# Antibody mutations against a SWIM-type domain-containing protein

The target, a SWIM-type domain-containing protein: MDGTLPAVAEELLKEIRKAFRETSHVPDDLLLGLKFVFGPSAVPALDLVDQRSVTRVVSPSGRTAYQVLGSSGKLYTCYSSCHFCTCPAFGFTVLQKSESLLCKHILAVYLSQAMEACQELTVSEEQLTSILLAEEEDEG

The starting antibody Fv, numbered sequentially along each chain: VH: QVQLQESGPGLVKPSETLSLTCTVSGFSVKDAAWHWVRQAPGKGLEWLGVILNGVITAYNTPFTSRLTISVDTSKNQFSLKLSSVTAADTAVYYCAREDGRPFDHWGQGTLVTVSS VL: EIVLTQSPDFQSVTPKEKVTITCRASQSVRGWLHWYQQKPDQSPKLLIKHATTLESGIPSRFSGSGSGTDFTLTINSLEAEDAATYYCQQRNKSPFTFGQGTKLEIK

The predicted pose of the binder on its target:
């Protein structure tokens, strides 16, 4: 997990968490850093955080997935452990073209964790497994 | 504009299954998070459960063995089934959408009475 | 899991006075607390989201404060139409729970 992002990106997220914990505010220089490191995903991701769009879905064993409510009202599934998102931008821009480090939804997950803006929904182990099966069956 | 409307029988016999449907217009029920909340006469609000992304359900603890929430995408509806009802299940039932925020879109509510 | 206790359960109030309703959580809900107003025979109506943010279309006499475990809904200069039952709700962790309600009546 920690070795999945470039060190500068991980350090930026740590600084954002620290600043938020101390003042409940993210300084402008850290926001500029986000735009530099993550490019066009940064501003949309911050909007998702401001709208409280991220839900941490957790099972009793501690397995997790994230549900991100997009601006259209659609929910996308993200897995921070492998930098994965079900949105079209992840498939096209991140995986196929390698143009962005993260899609806006995955970045919103990291920012929401840093800014303590995730709500938590506890589900059964079977329900968490169903998230994976629904994604595979959705296009089968 | 998103609108929600509850429908179903107003009277259910004890030990039977209470079945309600929420018809959604202005948004796809396959997406987002859809909740059921109830309110017994003269009492407070009680969250029952949610269905996320059309398939993921979570239920309030007392209802885990009796409650099923499901989606019918062809009719753009989501539904509640509560089995083995008693008089304690008499309440107004509300459906609601979560829009990344609290429940900002509620149905009008439907009273369900459990009586012989 | 997370119990929300409102105070008072009931209050008889005079128009134009300031009214304060509290909500205490059994554990931290951070800022994931919402306030609803419900008039007789109506659906609940969102007033305050995320503890402090006024929902669009809600009069500015309503305000919310607090974080963590202690929250307050304030009505500055009460109006007759504010007679209703008020509920807090937490969305920090499921099961998502409501306070027991505070009923305001006009004297």
């Amino acid at each position: 997990m920690d070795g999945t992002l470039p060190a500068v990106a991980e350090e930026l997220l740590k600084e954002i968490r620290k600043a938020f914990r101390e003042t409940s505010h993210v300084p402008d220089d850290l926001l500029l850093g986000l735009k530099f490191v993550f490019g066009p995903s940064a501003v949309p991701a911050l909007d998702l955080v401001d709208q409280r769009s991220v839900t941490r879905v957790v099972s009793p064993s501690g397995r997790t997935a994230y549900q991100v409510l997009g601006s259209s009202g659609k929910l996308y599934t993200c897995y921070s452990s492998c930098h994965f998102c079900t949105c079209p931008a992840f498939g096209f821009t991140v995986l196929q073209k390698s143009e962005s480090l993260l899609c806006k939804h995955i970045l919103a997950v990291y920012l929401s964790q840093a800014m303590e803006a995730c709500q938590e929904l506890t589900v059964s182990e079977e329900q968490l497994t169903s998230i994976l099966l629904a994604e595979e069956e959705d296009e089968g | 504009q998103v609108q929600l409307q509850e429908s179903g029988p107003g009277l259910v016999k004890p030990s039977e299954t209470l079945s309600l449907t929420c018809t959604v217009s202005g948004f796809s029920v396959k997406d987002a998070a859809w909740h059921w909340v109830r309110q017994a006469p003269g009492k407070g609000l009680e969250w029952l459960g949610v269905i996320l992304n059309g398939v993921i359900t979570a239920y309030n603890t007392p209802f885990t063995s009796r409650l099923t929430i499901s989606v019918d995408t062809s009719k753009n509806q989501f539904s509640l089934k509560l089995s083995s009802v008693t008089a304690a299940d008499t309440a107004v039932y509300y459906c609601a959408r979560e829009d990344g925020r609290p429940f900002d879109h509620w149905g009008q509510g439907t009273l369900v009475t459990v009586s012989s | 899991e997370i119990v929300l206790t409102q105070s008072p359960d009931f209050q008889s109030v005079t128009p134009k006075e300031k009214v304060t309703i509290t909500c205490r959580a059994s554990q931290s809900v951070r800022g994931w607390l919402h306030w609803y107003q419900q008039k007789p025979d109506q659906s609940p109506k969102l007033l305050i989201k995320h503890a402090t943010t006024l929902e669009s279309g809600i009069p500015s006499r309503f305000s919310g404060s607090g974080s963590g475990t202690d929250f307050t809904l304030t009505i500055n200069s009460l109006e007759a139409e504010d007679a209703a039952t008020y509920y807090c709700q937490q969305r920090n962790k499921s099961p998502f729970t409501f306070g027991q309600g505070t009923k305001l009546e006009i004297k």

Nothing here is measured in a lab: every structure and every effect is a computed prediction.

## Heavy-chain L52F and light-chain W32S

Our model suggests that heavy-chain L52F with light-chain W32S hinders recognition of the target. In CDR-L1, W32 lies against target R52, A117, C118 and Q119, whereas serine only grazes R52 and Q119. In CDR-H2, F52 keeps leucine's contact with target L121 and adds L75. Elsewhere, light-chain K93 gains a salt bridge to target E120, and heavy-chain V50 loses target L121.

Losing the broad tryptophan ring is a plausible cause, though the two mutations are not separated. The starting antibody remains the template, the best design so far and the basis for the next.

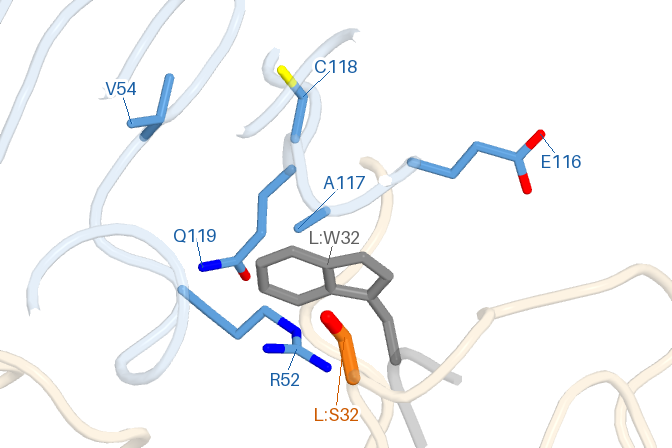
Light-chain W32S near target R52, A117, C118 and Q119, with the old side chain gray, the new one orange and target residues blue. Each close-up shows one of several predicted models, with close polar atoms joined by dashes; the text follows the consensus of the predictions, so the two can differ.

## Heavy-chain F27T and light-chain S94R

Adding heavy-chain F27T and light-chain S94R is expected to make binding far weaker. In the template, F27 of CDR-H1 touches target G73. S94 of CDR-L3 sits along a target strand, pairing backbones with E120, touching L121 and hydrogen bonding to the T122 backbone.

Arginine may be too bulky there, but the variant cannot be placed reliably, and either mutation could be responsible. Neither is kept.

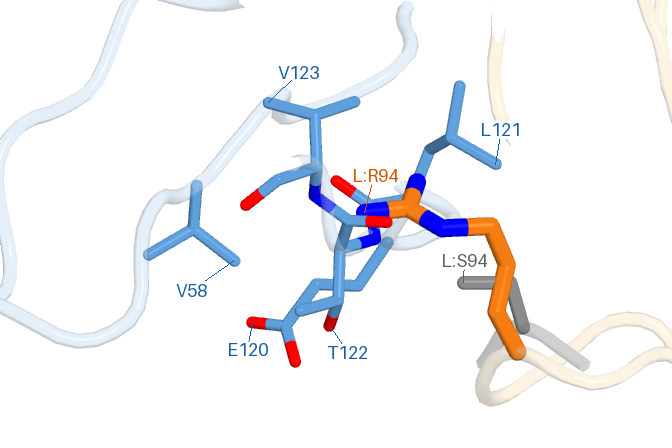
Light-chain S94R laid onto the template's pose, near target E120, L121 and T122.

## Light-chain R91T

Against the template, light-chain R91T is predicted to be better. The CDR-L3 arginine hydrogen bonds to target Q119, and threonine bonds to the same residue through its backbone. Light-chain F96 now also meets Q119, while heavy-chain R101 gains contact with target R52 and a hydrogen bond to the target's V54 backbone.

The shorter side chain may let its neighbors settle closer. R91T joins the template.

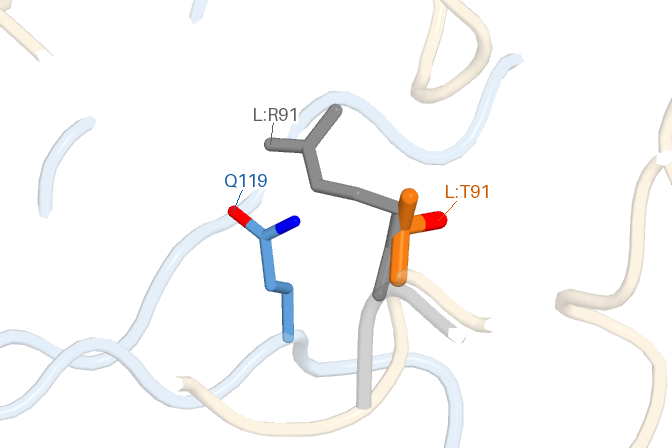
Light-chain R91T beside target Q119.

## Light-chain F96R

Our model suggests that light-chain F96R severely hinders recognition. The CDR-L3 phenylalanine rests against target Q119 and L121, and with arginine no dependable binding pose emerges. A flexible, charged group is probably a poor substitute for a flat, nonpolar ring beside leucine. The template keeps F96.

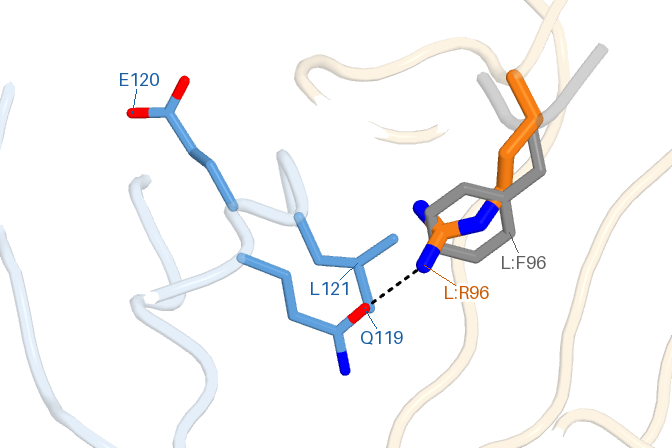
Light-chain F96R with target Q119, E120 and L121.

## Heavy-chain N53I

Introducing heavy-chain N53I should make predicted binding much weaker. Both asparagine and isoleucine touch target L75 from CDR-H2, so the contacts do not explain the drop. The loop may need asparagine's polar amide, or a backbone shape that branched isoleucine adopts less easily. N53 stays.

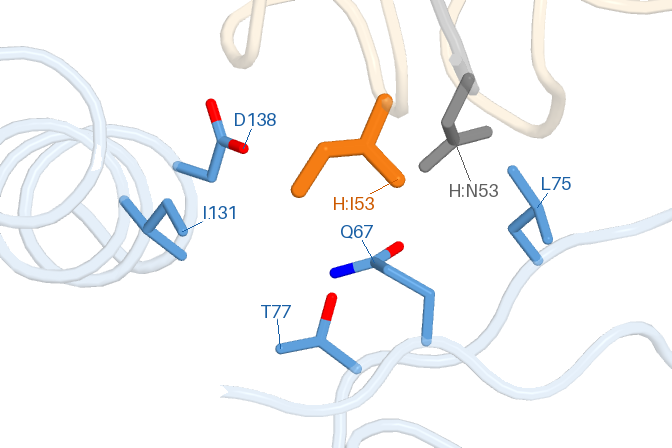
Heavy-chain N53I near target Q67, L75 and T77.

## Light-chain F96Q

Light-chain F96Q is computed to be far worse than the template. The ring that meets target Q119 and L121 is gone, and the antibody's placement becomes uncertain. Since neutral glutamine fares badly too, arginine's charge is unlikely to be the whole story, and the position seems to need a nonpolar surface. The mutation is dropped.

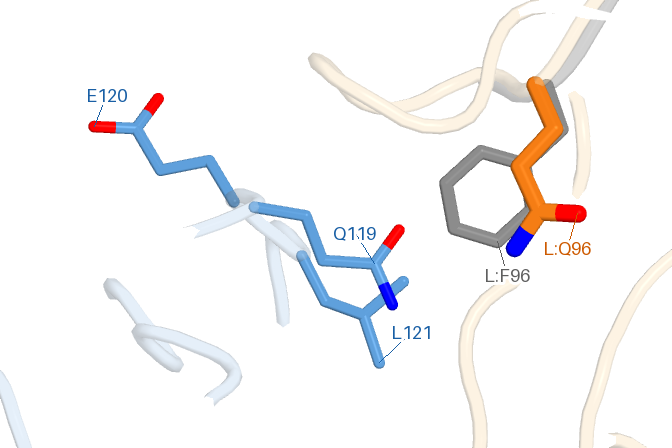
Light-chain F96Q with target Q119, E120 and L121.

## Heavy-chain V50W

Our model suggests that heavy-chain V50W greatly impairs recognition. Valine in CDR-H2 sits against target L121, while the tryptophan variant has no trustworthy pose. Both side chains are hydrophobic, so size is the likely problem: several antibody residues already crowd around L121. The template retains V50.

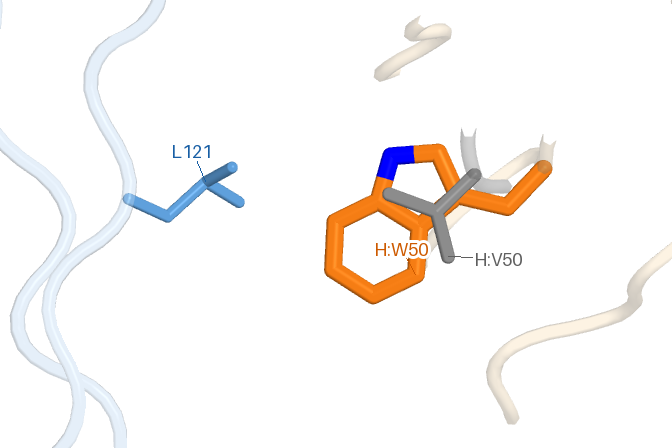
Heavy-chain V50W beside target L121.

## Heavy-chain A33Y

Adding heavy-chain A33Y is expected to make binding tighter. Alanine at this CDR-H1 position makes no consistent target contact. Tyrosine reaches target L69 and L75 and hydrogen bonds to T55, and heavy-chain E98 gains a hydrogen bond to target Q119.

Tyrosine seems well matched to these strand residues, offering a ring to the leucines and a hydroxyl to the threonine. A33Y is carried forward.

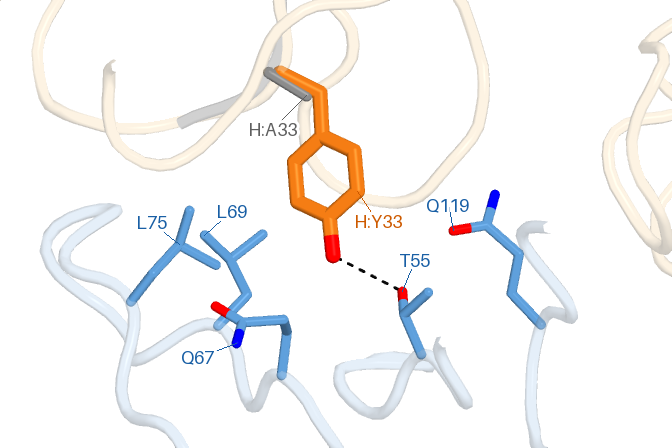
Heavy-chain A33Y among target T55, L69, L75 and Q119.

## Heavy-chain R101G and light-chain R30L

Compared with the template, heavy-chain R101G plus light-chain R30L is predicted to be better. R101 in CDR-H3 hydrogen bonds to target T55, Q119 and the R52 backbone, while glycine merely brushes Q119. In CDR-L1, leucine keeps R30's contact with target E116 but gives up its bonds to the E116 and C118 backbones. Heavy-chain Y33 now presses against target T55, and light-chain F96 loses target L121.

The contacts do not readily explain a gain. Long, charged side chains can cost more to immobilize and strip of water than their bonds repay, but neither mutation can be credited alone. Both enter the template.

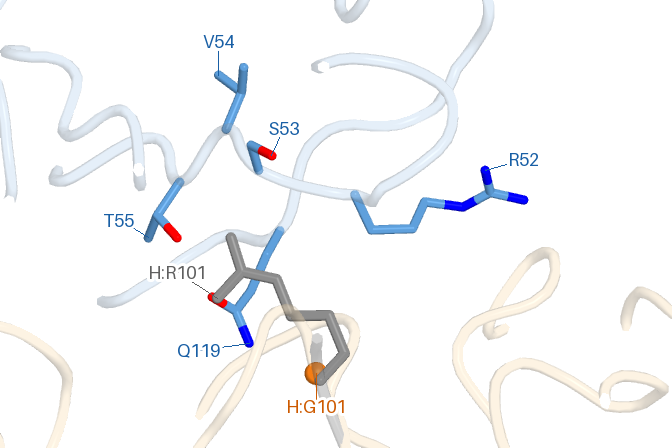
Heavy-chain R101G near target R52, T55 and Q119.

## Heavy-chain D99G and light-chain S94Q

Our model suggests that heavy-chain D99G with light-chain S94Q strongly hinders recognition. Position 99 in CDR-H3 only skims target L69 with either residue. Q94 touches target T122 and still bonds to its backbone, but loses L121 and the backbone pairing with E120. Light-chain N92 loses its own pairing with E120 too.

Light-chain F96 and heavy-chain L52 lose target Q119 and L75, respectively. Heavy-chain K30 gains a salt bridge to target D138 and heavy-chain I56 meets target V123, evidently without compensating. Disrupted strand pairing is the likeliest cause, although S94Q is not tested alone. The template is unchanged.

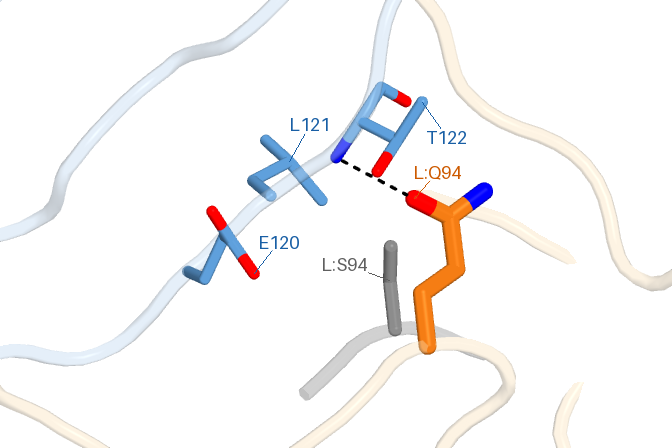
Light-chain S94Q along target E120, L121 and T122.

## Light-chain S94Y

Putting light-chain S94Y into the antibody should make modelled binding far weaker. Serine fits closely along target E120, L121 and T122, whereas the tyrosine variant cannot be positioned with confidence. This design isolates position 94 and supports the idea that a large side chain there keeps the backbones apart. S94 stays.

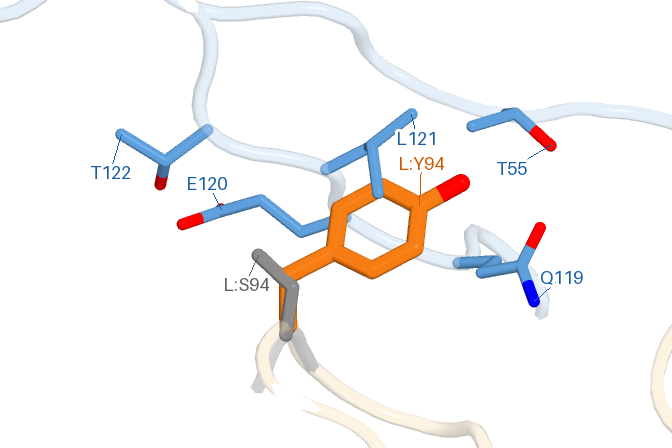
Light-chain S94Y laid onto the template's pose, near target E120, L121 and T122.

## Heavy-chain D99F

Relative to the template, heavy-chain D99F is computed to be better. Aspartate hardly reaches target L69, while phenylalanine lies against L69, S72 and G73. The ring probably covers a patch of leucine and nearby backbone that offers little to a short, charged side chain. D99F joins the template.

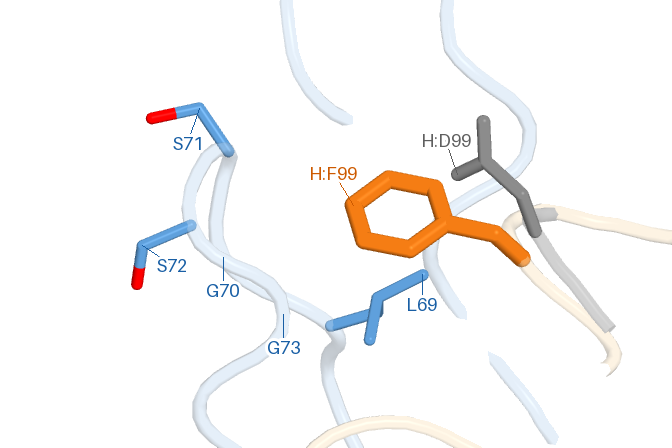
Heavy-chain D99F with target L69, S72 and G73.

## Heavy-chain T57Q

Our model suggests that heavy-chain T57Q has little effect on recognition. Both residues hydrogen bond from CDR-H2 to Q127 on a target helix, partly through their backbone, and glutamine adds some packing against it. Either polar side chain appears adequate, and the template keeps T57.

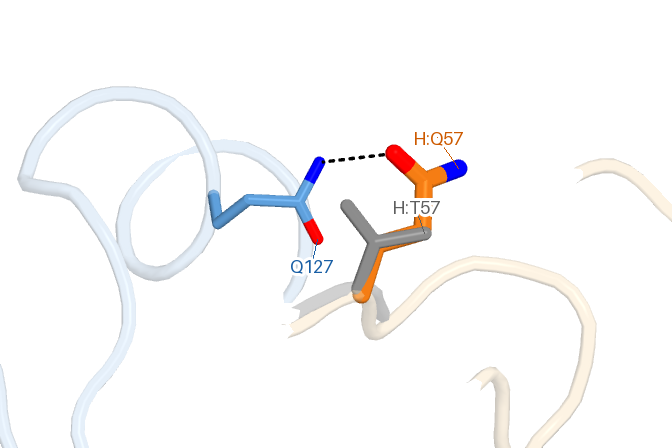
Heavy-chain T57Q beside target Q127.

## Heavy-chain L52M

Adding heavy-chain L52M is expected to leave binding about the same. Leucine now touches target Q67 and L75, whereas methionine meets L121. Heavy-chain Y33 shifts its packing from target T55 to L121, which light-chain F96 regains and heavy-chain A58 loses. This looks like an even trade between similarly sized hydrophobic residues, and L52 stays.

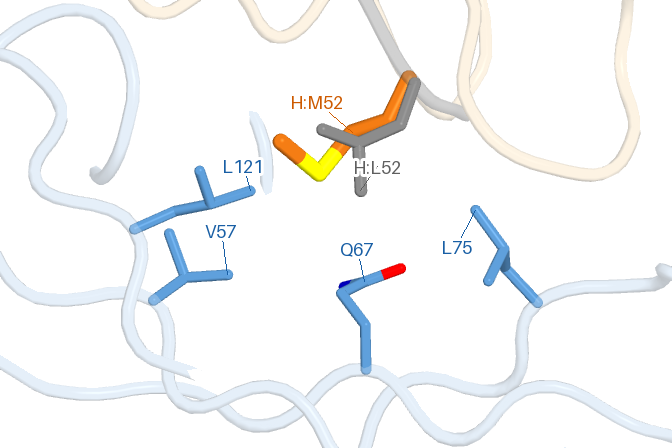
Heavy-chain L52M among target Q67, L75 and L121.

## Light-chain L30G

Light-chain L30G is predicted to be roughly equivalent to the template. Leucine touches E116 in a target loop, and glycine makes no lasting contact. That pairing of a nonpolar residue with a charged one apparently contributes little. The template retains L30.

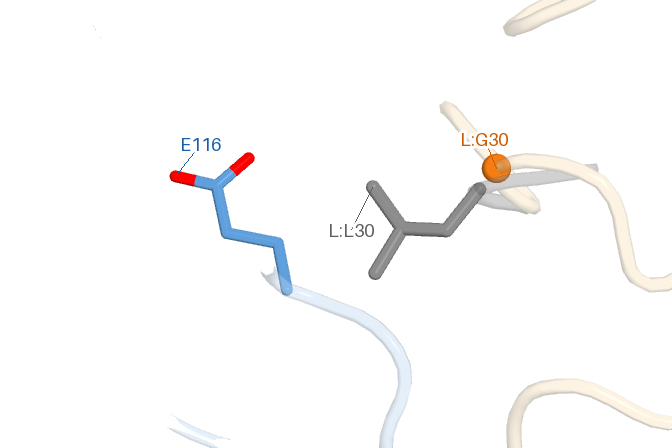
Light-chain L30G beside target E116.

## Heavy-chain N53Y and F99M

Our model suggests that heavy-chain N53Y and F99M together hinder recognition. In this template, N53 hydrogen bonds to target Q67 and touches L75, while F99 covers target L69, S72 and G73. Neither replacement holds a steady contact. Elsewhere in the heavy chain, V55 gains a backbone hydrogen bond to target Q127, I56 moves from target I131 to L121, and Y33 loses its packing against target T55.

Either mutation could account for the decline, and neither is kept.

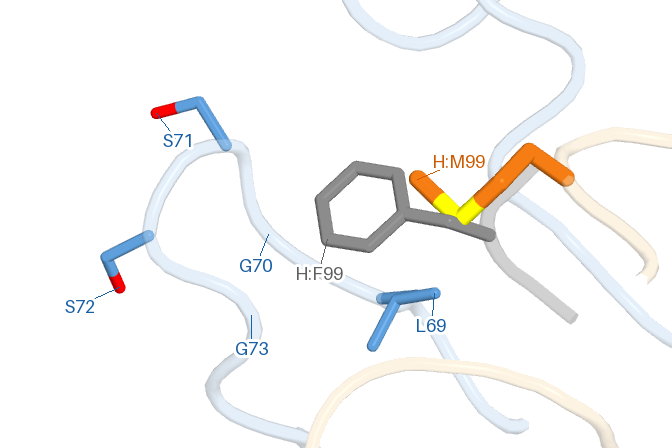
Heavy-chain F99M near target L69, S72 and G73.

## The resulting antibody

The best design carries heavy-chain A33Y, D99F and R101G with light-chain R30L and R91T. It is predicted to be far better than the start, and its interface is modelled with confidence.

Its sequence: VH: QVQLQESGPGLVKPSETLSLTCTVSGFSVKDAYWHWVRQAPGKGLEWLGVILNGVITAYNTPFTSRLTISVDTSKNQFSLKLSSVTAADTAVYYCAREFGGPFDHWGQGTLVTVSS VL: EIVLTQSPDFQSVTPKEKVTITCRASQSVLGWLHWYQQKPDQSPKLLIKHATTLESGIPSRFSGSGSGTDFTLTINSLEAEDAATYYCQQTNKSPFTFGQGTKLEIK

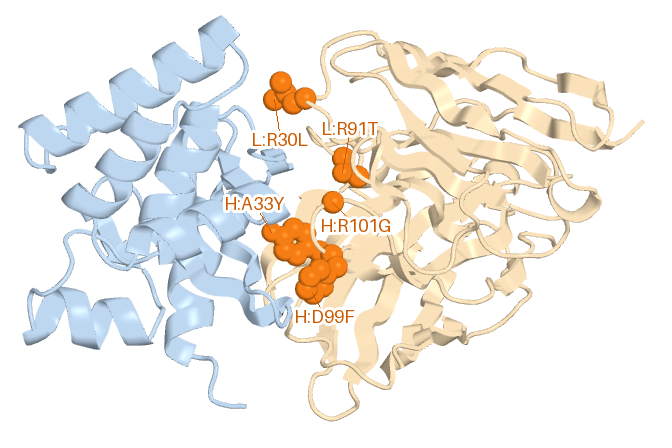
The whole final complex, with the target pale blue, the antibody pale orange and side chains that differ from the start as orange spheres.

## What this target wants from a binder

The predictions favor close backbone pairing between target E120 and light-chain N92 and S94, with a small residue at 94. Around that strand, they favor phenylalanine at light-chain 96, threonine over arginine at light-chain 91, and compact valine at heavy-chain 50 against target L121. Light-chain W32 probably matters too, though it is changed only in a pair.

On the target surface spanning T55, L69, G73 and L75, the predictions favor heavy-chain aromatics: tyrosine at 33 and phenylalanine at 99, with asparagine kept nearby at 53. There is more freedom at heavy-chain 52 (leucine or methionine), heavy-chain 57 (threonine or glutamine) and light-chain 30 (leucine or glycine).

They argue against bulk at light-chain 94 or heavy-chain 50, polar or charged replacements for light-chain F96, and more hydrophobic replacements for heavy-chain N53. Larger side chains seem most useful where the existing residue falls short of the target.